# Editing a nanobody against a WG repeat-containing protein

Our target is a WG repeat-containing protein from Gammaproteobacteria, possibly a single domain of it.

Target sequence: RILINNNGVNLSENTFDDIRPFNPDIAVAKIGVYDKHKKIDYRYGYINTHGEWVIPATYTAASDFNNGFAVVSRDVKQIIINASGDITTIVPNKIKMEPLNNGYWLKTFLKNSKGKQISISNEIIKNKDEVVVKNVNPVLVAK

Starting nanobody, numbered sequentially: DVQLQASGGGSVQAGGSLRLSCVASQNLDDFFQMGWYRQVPGSQRERVALIQGGFIKYAGSVEGRFTISRDNAKNSIYLQMNNLKPEDSAVYYCRASLYEIYWGQGTQVTVSS

Here is the predicted structure of the unmutated complex.
Amino acid sequence: RILINNNGVNLSENTFDDIRPFNPDIAVAKIGVYDKHKKIDYRYGYINTHGEWVIPATYTAASDFNNGFAVVSRDVKQIIINASGDITTIVPNKIKMEPLNNGYWLKTFLKNSKGKQISISNEIIKNKDEVVVKNVNPVLVAK
Amino acid sequence: DVQLQASGGGSVQAGGSLRLSCVASQNLDDFFQMGWYRQVPGSQRERVALIQGGFIKYAGSVEGRFTISRDNAKNSIYLQMNNLKPEDSAVYYCRASLYEIYWGQGTQVTVSS
């Protein structure tokens, strides 16, 4: 994929496997990872409106920014970054973070049961630390 | 455990140069992100330079004057600071991220007019 302006003029020398919508001046973009000409995976980063990398394509998953923060992954490890690309938080393995909207996040507490990650409870949080809604899910025990 | 040892600070006249060093207790390829930050008393730490894989980014105020680099054989990152200005005076910290966010101890840089 090639980034173009409203006049069909190329804005970047970079090419991408996909580009998500800008929000508003930054977008998630992904590139392929190849082994002997075979695409084996993707890497995600963030580009500006000129198609330049602002945050390098080093992550295996990436969310859109949610009020100045995004959640990205390196394999199974989740990481919170700010709009400048600084890593602000390393998410513990027993927690999953998902952005909602307008600064709200779904924080899910996980338990490893017989090699399987299961959800045991969750919270909706605002401003990174304000619990707004508290849910308690029963732990699912394998039968 | 991850340890970062920063050094190389000191006093210099405006227009001078200093080179900061940060030695990590393990291979630099283990870290997701490394960088240099600085703090003036009464302010928050601000990023000066970031290195992540082959990607390098500088604060606008130091771009063209400062250079971050790495030496994997010595488990070290460096900050070469040229054409120093009085406003560059601060405590400088190296930072790395892996399991957690790790900080080195600060090293004072003082630039006199």
């Amino acid at each position: 994929r090639i980034l173009i302006n409203n006049n069909g003029v190329n804005l970047s020398e970079n090419t991408f496997d996909d580009i998500r919508p800008f929000n508003p001046d930054i977008a998630v973009a992904k590139i392929g990872v190849y082994d002997k000409h075979k695409k084996i995976d993707y890497r995600y980063g963030y580009i500006n409106t000129h198609g330049e990398w602002v945050i390098p394509a080093t992550y295996t998953a990436a969310s859109d920014f949610n009020n100045g923060f995004a959640v990205v992954s390196r394999d199974v490890k989740q990481i919170i970054i700010n709009a400048s690309g600084d890593i602000t938080t390393i998410v513990p393995n027993k927690i999953k973070m998902e952005p909602l909207n307008n600064g709200y996040w779904l924080k899910t507490f996980l338990k490893n049961s017989k090699g399987k990650q299961i959800s045991i409870s969750n919270e909706i949080i605002k401003n990174k630390d304000e619990v707004v809604v508290k849910n308690v899910n029963p732990v699912l025990v394998a039968k | 455990d991850v340890q970062l040892q920063a050094s190389g600070g000191g006093s210099v006249q405006a227009g001078g140069s200093l080179r900061l060093s940060c030695v990590a207790s393990q291979n630099l390829d283990d870290f997701f992100q490394m960088g240099w930050y600085r703090q003036v008393p009464g302010s928050q730490r601000e990023r000066v330079a970031l290195i992540q894989g082959g990607f390098i980014k500088y604060a606008g105020s130091v771009e063209g004057r400062f250079t971050i680099s790495r030496d994997n054989a010595k488990n070290s990152i460096y900050l070469q600071m040229n054409n120093l200005k009085p406003e560059d005076s601060a405590v400088y910290y190296c930072r790395a991220s892996l399991y957690e966010i790790y900080w080195g101890q600060g090293t004072q840089v003082t630039v006199s007019s």

Every structure and binding outcome here comes from computation, not from experiment.

## Step 1: F31D

We begin with F31D in CDR1, and predicted affinity is lower. The binder's Phe31 only grazes the target's Arg74. An aspartate could in principle pair with that arginine, but the variant has no reliable pose, so contacts cannot explain the loss. The starting design remains the incumbent.

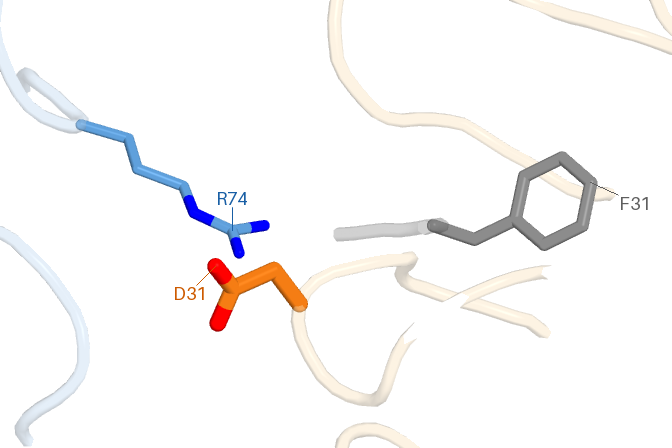
F31D near the target's Arg74, with the variant laid onto the earlier pose, the old side chain gray, the new one orange and target residues blue. In every panel, a dashed line is a polar contact in that particular model; the text follows the consensus of the predictions, so the two can differ.

## Step 2: F55I

Next comes F55I in CDR2, which is predicted to bind far worse. The binder's Phe55 rests against Val54 and Pro56 in a target loop. Isoleucine is also hydrophobic, but smaller and branched, and the model cannot place this variant with confidence. This version of the binder may depend on the ring's broad surface, and we keep Phe55.

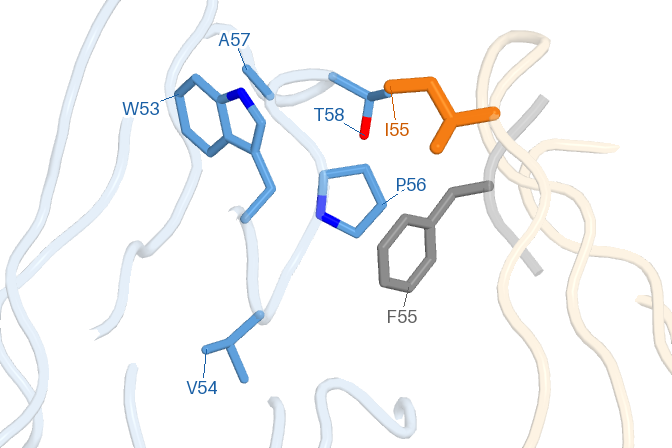
F55I beside the target's Trp53, Val54 and Pro56.

## Step 3: S97A

S97A, in CDR3, is strongly favored by the calculation. Both serine and alanine pack against the target's Ile87, and now the binder's Ile101 does too. Removing a polar hydroxyl probably lets the loop settle more comfortably on this hydrophobic side chain. This variant becomes the incumbent.

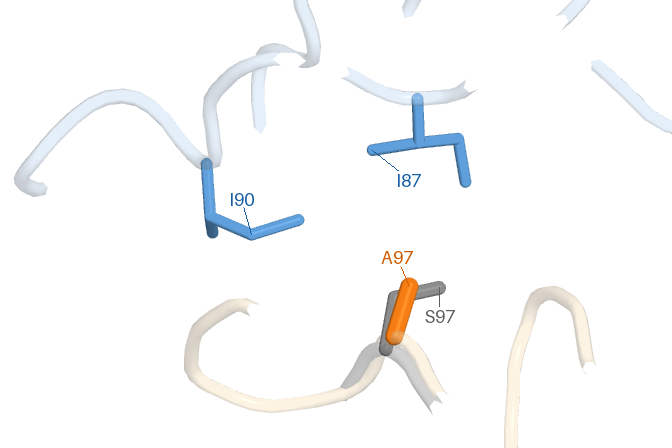
S97A with the target's Ile87 and Ile90.

## Step 4: F32N/I101M

With F32N/I101M, predicted affinity is much lower. In the incumbent, CDR1's Phe32 lies against the target's Arg74, Ile79 and Ile90, while CDR3's Ile101 meets Ile87 and Thr88. Asparagine gives up a large nonpolar surface, and methionine adds flexibility. Either could matter, but no dependable pose emerges, and we discard the pair.

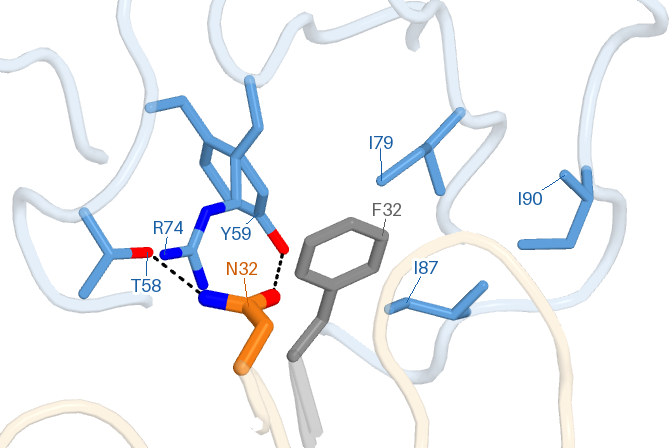
F32N among target residues including Arg74, Ile79 and Ile90.

## Step 5: F55L/A97Q

F55L/A97Q ranks far worse, so the incumbent stays. Its Phe55 covers the target's Trp53, Val54 and Pro56, and its Ala97 sits against Ile87. Leucine removes the ring, while glutamine brings a longer, polar side chain where a methyl group has served well. Crowding at Ile87 is plausible, though the binding geometry is uncertain and the edits cannot be separated.

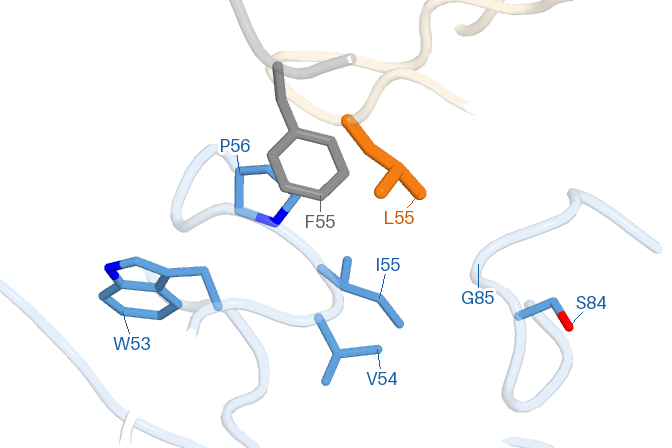
F55L near the target's Trp53, Val54, Ile55 and Pro56.

## Step 6: F55E/Y99I

The calculation strongly disfavors F55E/Y99I. Glutamate puts a charge where the binder's Phe55 meets a largely nonpolar target loop, which is likely to be costly. CDR3's Tyr99 only brushes the target's Ile90, so it has little direct contact to lose. With no trustworthy pose this remains an inference, and neither edit is kept.

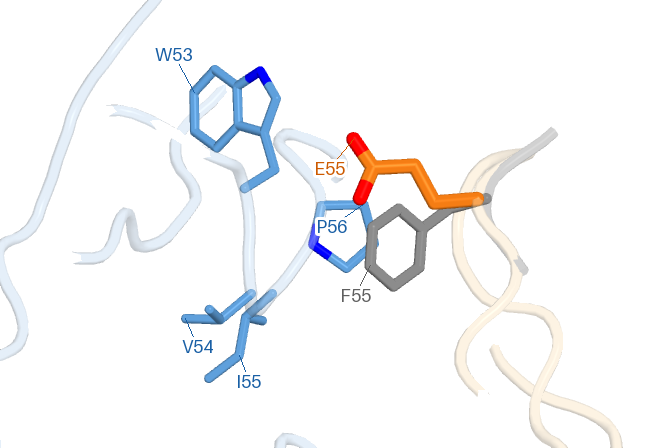
F55E by the target's Trp53 to Pro56, with the variant laid onto the earlier pose.

## Step 7: R95Y/L98I

R95Y/L98I, both in CDR3, makes a much poorer predicted binder. The binder's Arg95 hydrogen-bonds to the backbone of the target's Ile87, and tyrosine would struggle to reproduce that reach and geometry. Leu98 has only a glancing contact with the target's Ile90. We might suspect the arginine edit, but the complex is not confidently modelled and both edits are dropped.

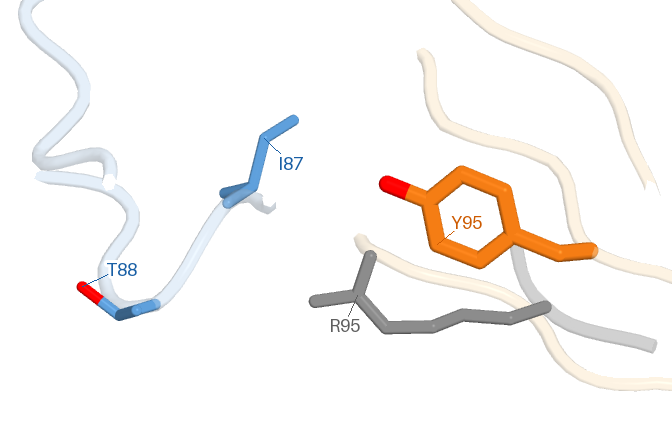
R95Y beside the target's Ile87 and Thr88.

## Step 8: F32Y/Q33H

For F32Y/Q33H in CDR1, predicted affinity is far lower. The binder's Gln33 hydrogen-bonds to the backbone of the target's Gly85 and Ile87, and also packs on Ile87. A rigid histidine ring may not match that amide's geometry, while Tyr32 adds a hydroxyl where phenylalanine meets the target's Ile79 and Ile90. No clear pose tells us which matters, and the incumbent stands.

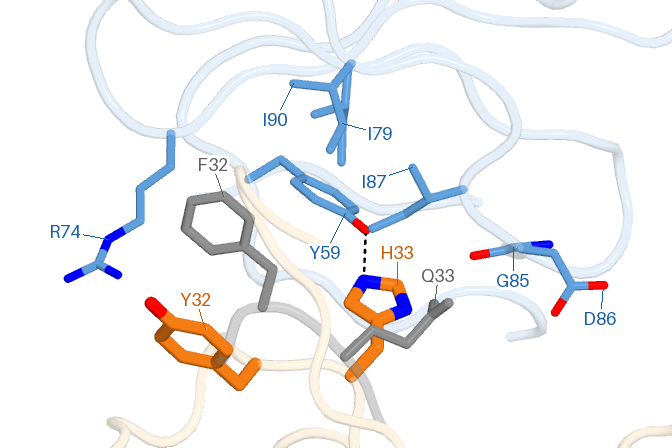
F32Y/Q33H with target residues including Arg74, Ile79, Gly85, Ile87 and Ile90.

## Step 9: F55I

We return to F55I, now alongside Ala97, and it again ranks far worse. The binder's Phe55 packs on the target's Trp53, Val54 and Pro56, whereas the isoleucine variant cannot be reliably positioned. Ala97 is apparently not enough to support this swap, so we leave it out.

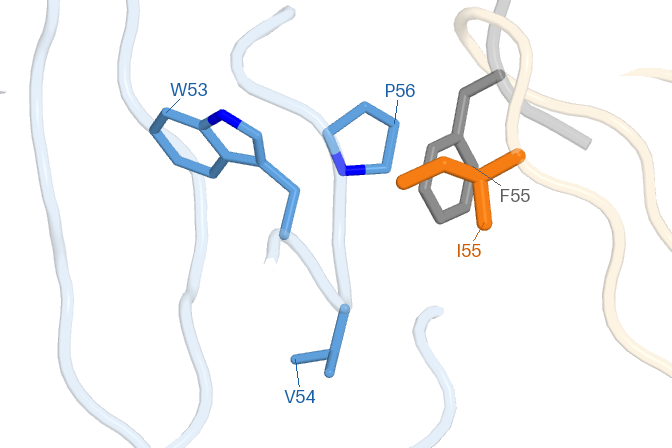
F55I next to the target's Trp53, Val54 and Pro56.

## Step 10: Q33F/I101L

Q33F/I101L is predicted to bind much worse. Phenylalanine's side chain cannot make the hydrogen bonds that the binder's Gln33 offers the target backbone at Gly85 and Ile87. Leucine also reshapes the binder's contact with Ile87 and Thr88. The lost bonds are a reasonable suspect, although the pose is unresolved, and neither edit goes forward.

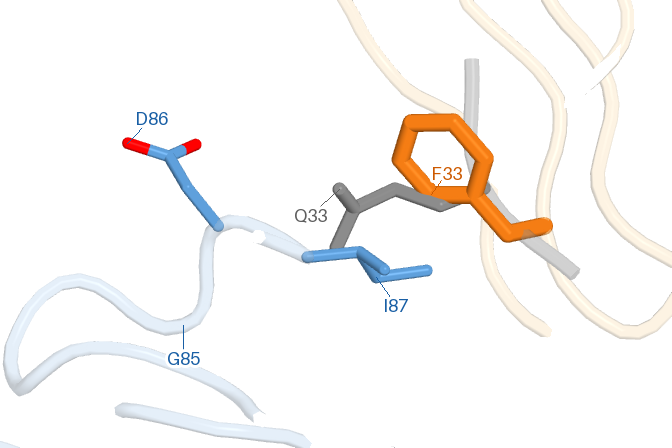
Q33F facing the target's Gly85, Asp86 and Ile87.

## Step 11: F55M/A97S

Predicted affinity is much lower for F55M/A97S, which we also set aside. Here we do have a pose to read. The binder's Met55 keeps the contacts with the target's Trp53, Val54 and Pro56, but Ser97 hardly reaches Ile87. Since this reverses step 3, serine probably contributes to the loss, though methionine may too.

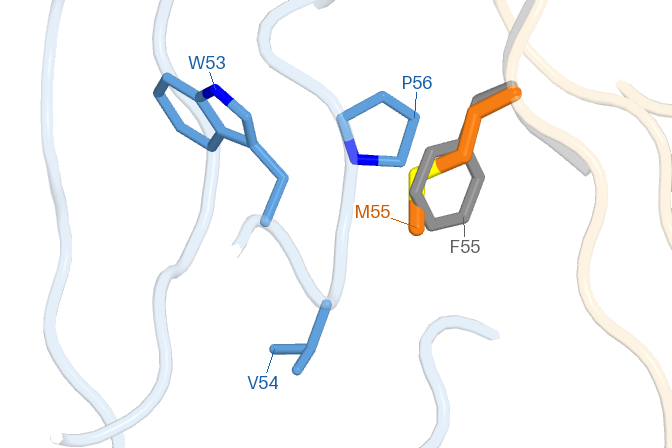
F55M against the target's Trp53, Val54 and Pro56.

## Step 12: L98P

L98P gives a poorer predicted binder. In place of Leu98's faint contact with the target's Ile90, proline packs on Ile79, but the binder's Phe32 loses its own contact with Ile79. One contact thus replaces another, and proline's constrained backbone may also strain CDR3. We keep leucine.

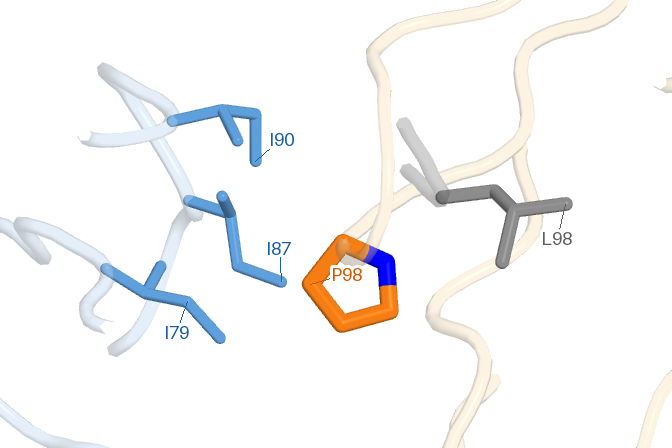
L98P near the target's Ile79, Ile87 and Ile90.

## Step 13: F55S/L98D

F55S/L98D is heavily disfavored by the calculation. Serine leaves the binder little surface to lay on the target's Trp53, Val54 and Pro56, and Asp98 introduces a charge near the target's Ile90. Both plausibly weaken hydrophobic packing, but the model settles on no convincing arrangement. The incumbent is unchanged.

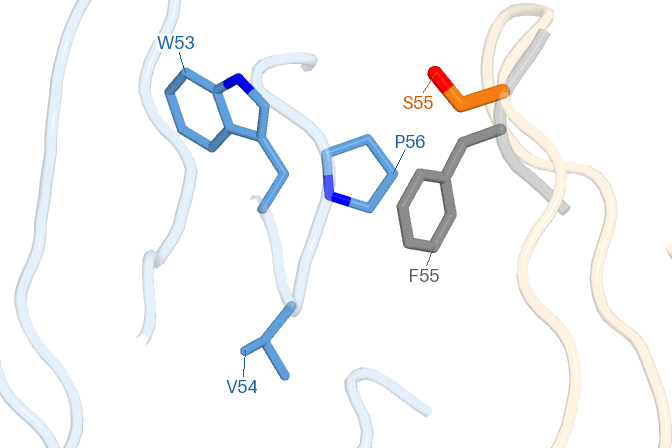
F55S beside the target's Trp53, Val54 and Pro56.

## Step 14: F31D/E100M

With F31D/E100M, predicted affinity is higher, and we have a new incumbent. The binder's Phe31 has no consistent target contact, whereas Asp31 packs against Thr58 and Arg74 and forms a salt bridge with that arginine. Binder position 100, in CDR3, only skims the target's Ile90 as either glutamate or methionine.

The neighbors adjust too. The binder's Asp29 gains a salt bridge to Arg74, Leu98 packs on Arg74 and Gln52 on Thr58, while Phe32 lets go of Arg74 and Ile79. Charge pairing may explain the gain, but F31D alone ranked worse in step 1. Its value may therefore depend on Ala97, Met100 or both.

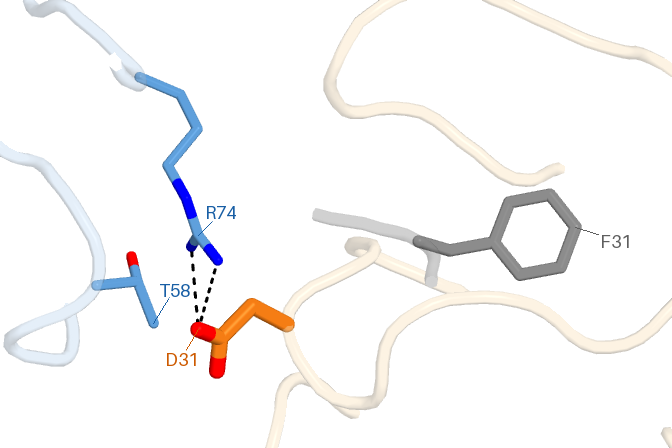
F31D with the target's Thr58 and Arg74, with the old binder laid onto the new pose.

## Step 15: F55D

F55D is predicted to bind far worse. A short, charged aspartate replaces the binder's ring against the target's Trp53, Val54 and Pro56, and the variant lacks a credible pose. Lost nonpolar surface and the cost of burying a charge are likely reasons. The incumbent holds.

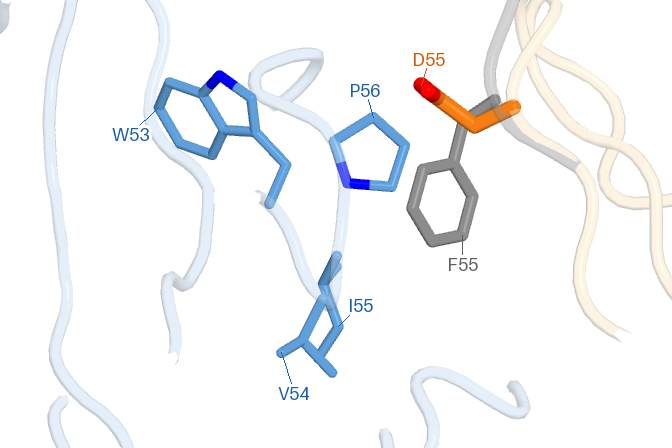
F55D by the target's Trp53, Val54, Ile55 and Pro56.

## Step 16: F55I/Y99Q

F55I/Y99Q ranks better and becomes the incumbent. The binder's Ile55 retains the packing on the target's Trp53, Val54 and Pro56 and adds the target's own Ile55. The binder's Gln99 keeps tyrosine's contact with Arg74 and also reaches Lys77.

Elsewhere, the binder's Gln33 and Leu50 now pack on the target's Asp86, and Lys57 hydrogen-bonds to the Val54 backbone. Framework Arg47 loses its packing on Asp86 and its hydrogen bond to the Ser84 backbone. F55I alone ranked far worse in steps 2 and 9, so its fit probably depends on Gln99, the step 14 edits or both. We cannot credit either new edit alone.

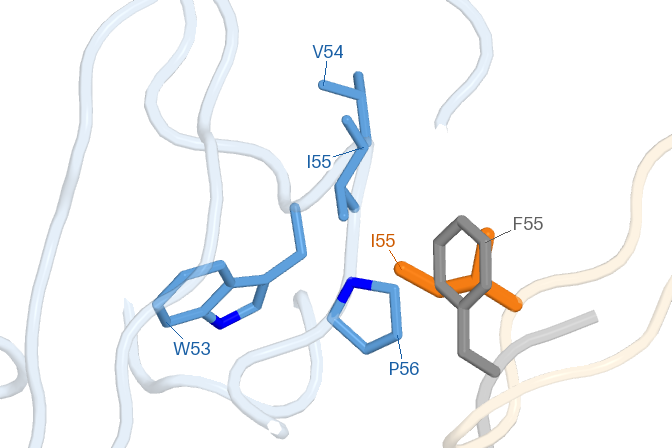
F55I against the target's Trp53, Val54, Ile55 and Pro56.

## What this target wants

The best design overall carries F31D, F55I, S97A, Y99Q and E100M. It is predicted to bind far better than the start, and its interface is confidently modelled.

Final sequence: DVQLQASGGGSVQAGGSLRLSCVASQNLDDDFQMGWYRQVPGSQRERVALIQGGIIKYAGSVEGRFTISRDNAKNSIYLQMNNLKPEDSAVYYCRAALQMIYWGQGTQVTVSS

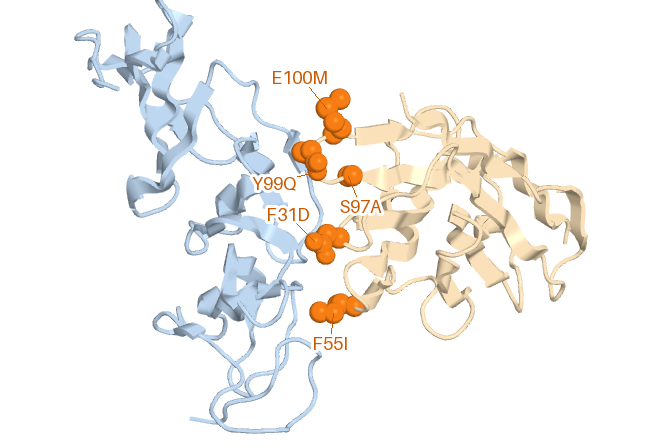
The final complex, with the target pale blue, the binder pale orange and side chains that differ from the start as orange spheres.

Around the target's Gly85 to Ile87, the predictions favor a small, nonpolar residue at binder position 97, the clearest single-edit gain. They also favor keeping Gln33 and Arg95 for backbone hydrogen bonds, although these were only replaced in paired edits. The binder's Arg47 supplies a salt bridge to Asp86.

At the target's Trp53 to Pro56, the predictions favor a hydrophobic residue at binder position 55: phenylalanine in the earlier designs, isoleucine only in the final context. Nearby, the binder's Gln52 hydrogen-bonds to Thr58 and Tyr59, and Lys57 to the backbone of Val54 and Ser84.

At the target's Arg74, the favored arrangement has acidic binder residues at 29 and 31, with Leu98 and Gln99 packing alongside, while Ile101 meets the target's Ile90.

The predictions argue against polar or charged residues at binder positions 55 and 97, and against proline at 98. They also caution against judging an edit in only one background: F31D and F55I each rank worse alone, yet both belong to the best predicted binder.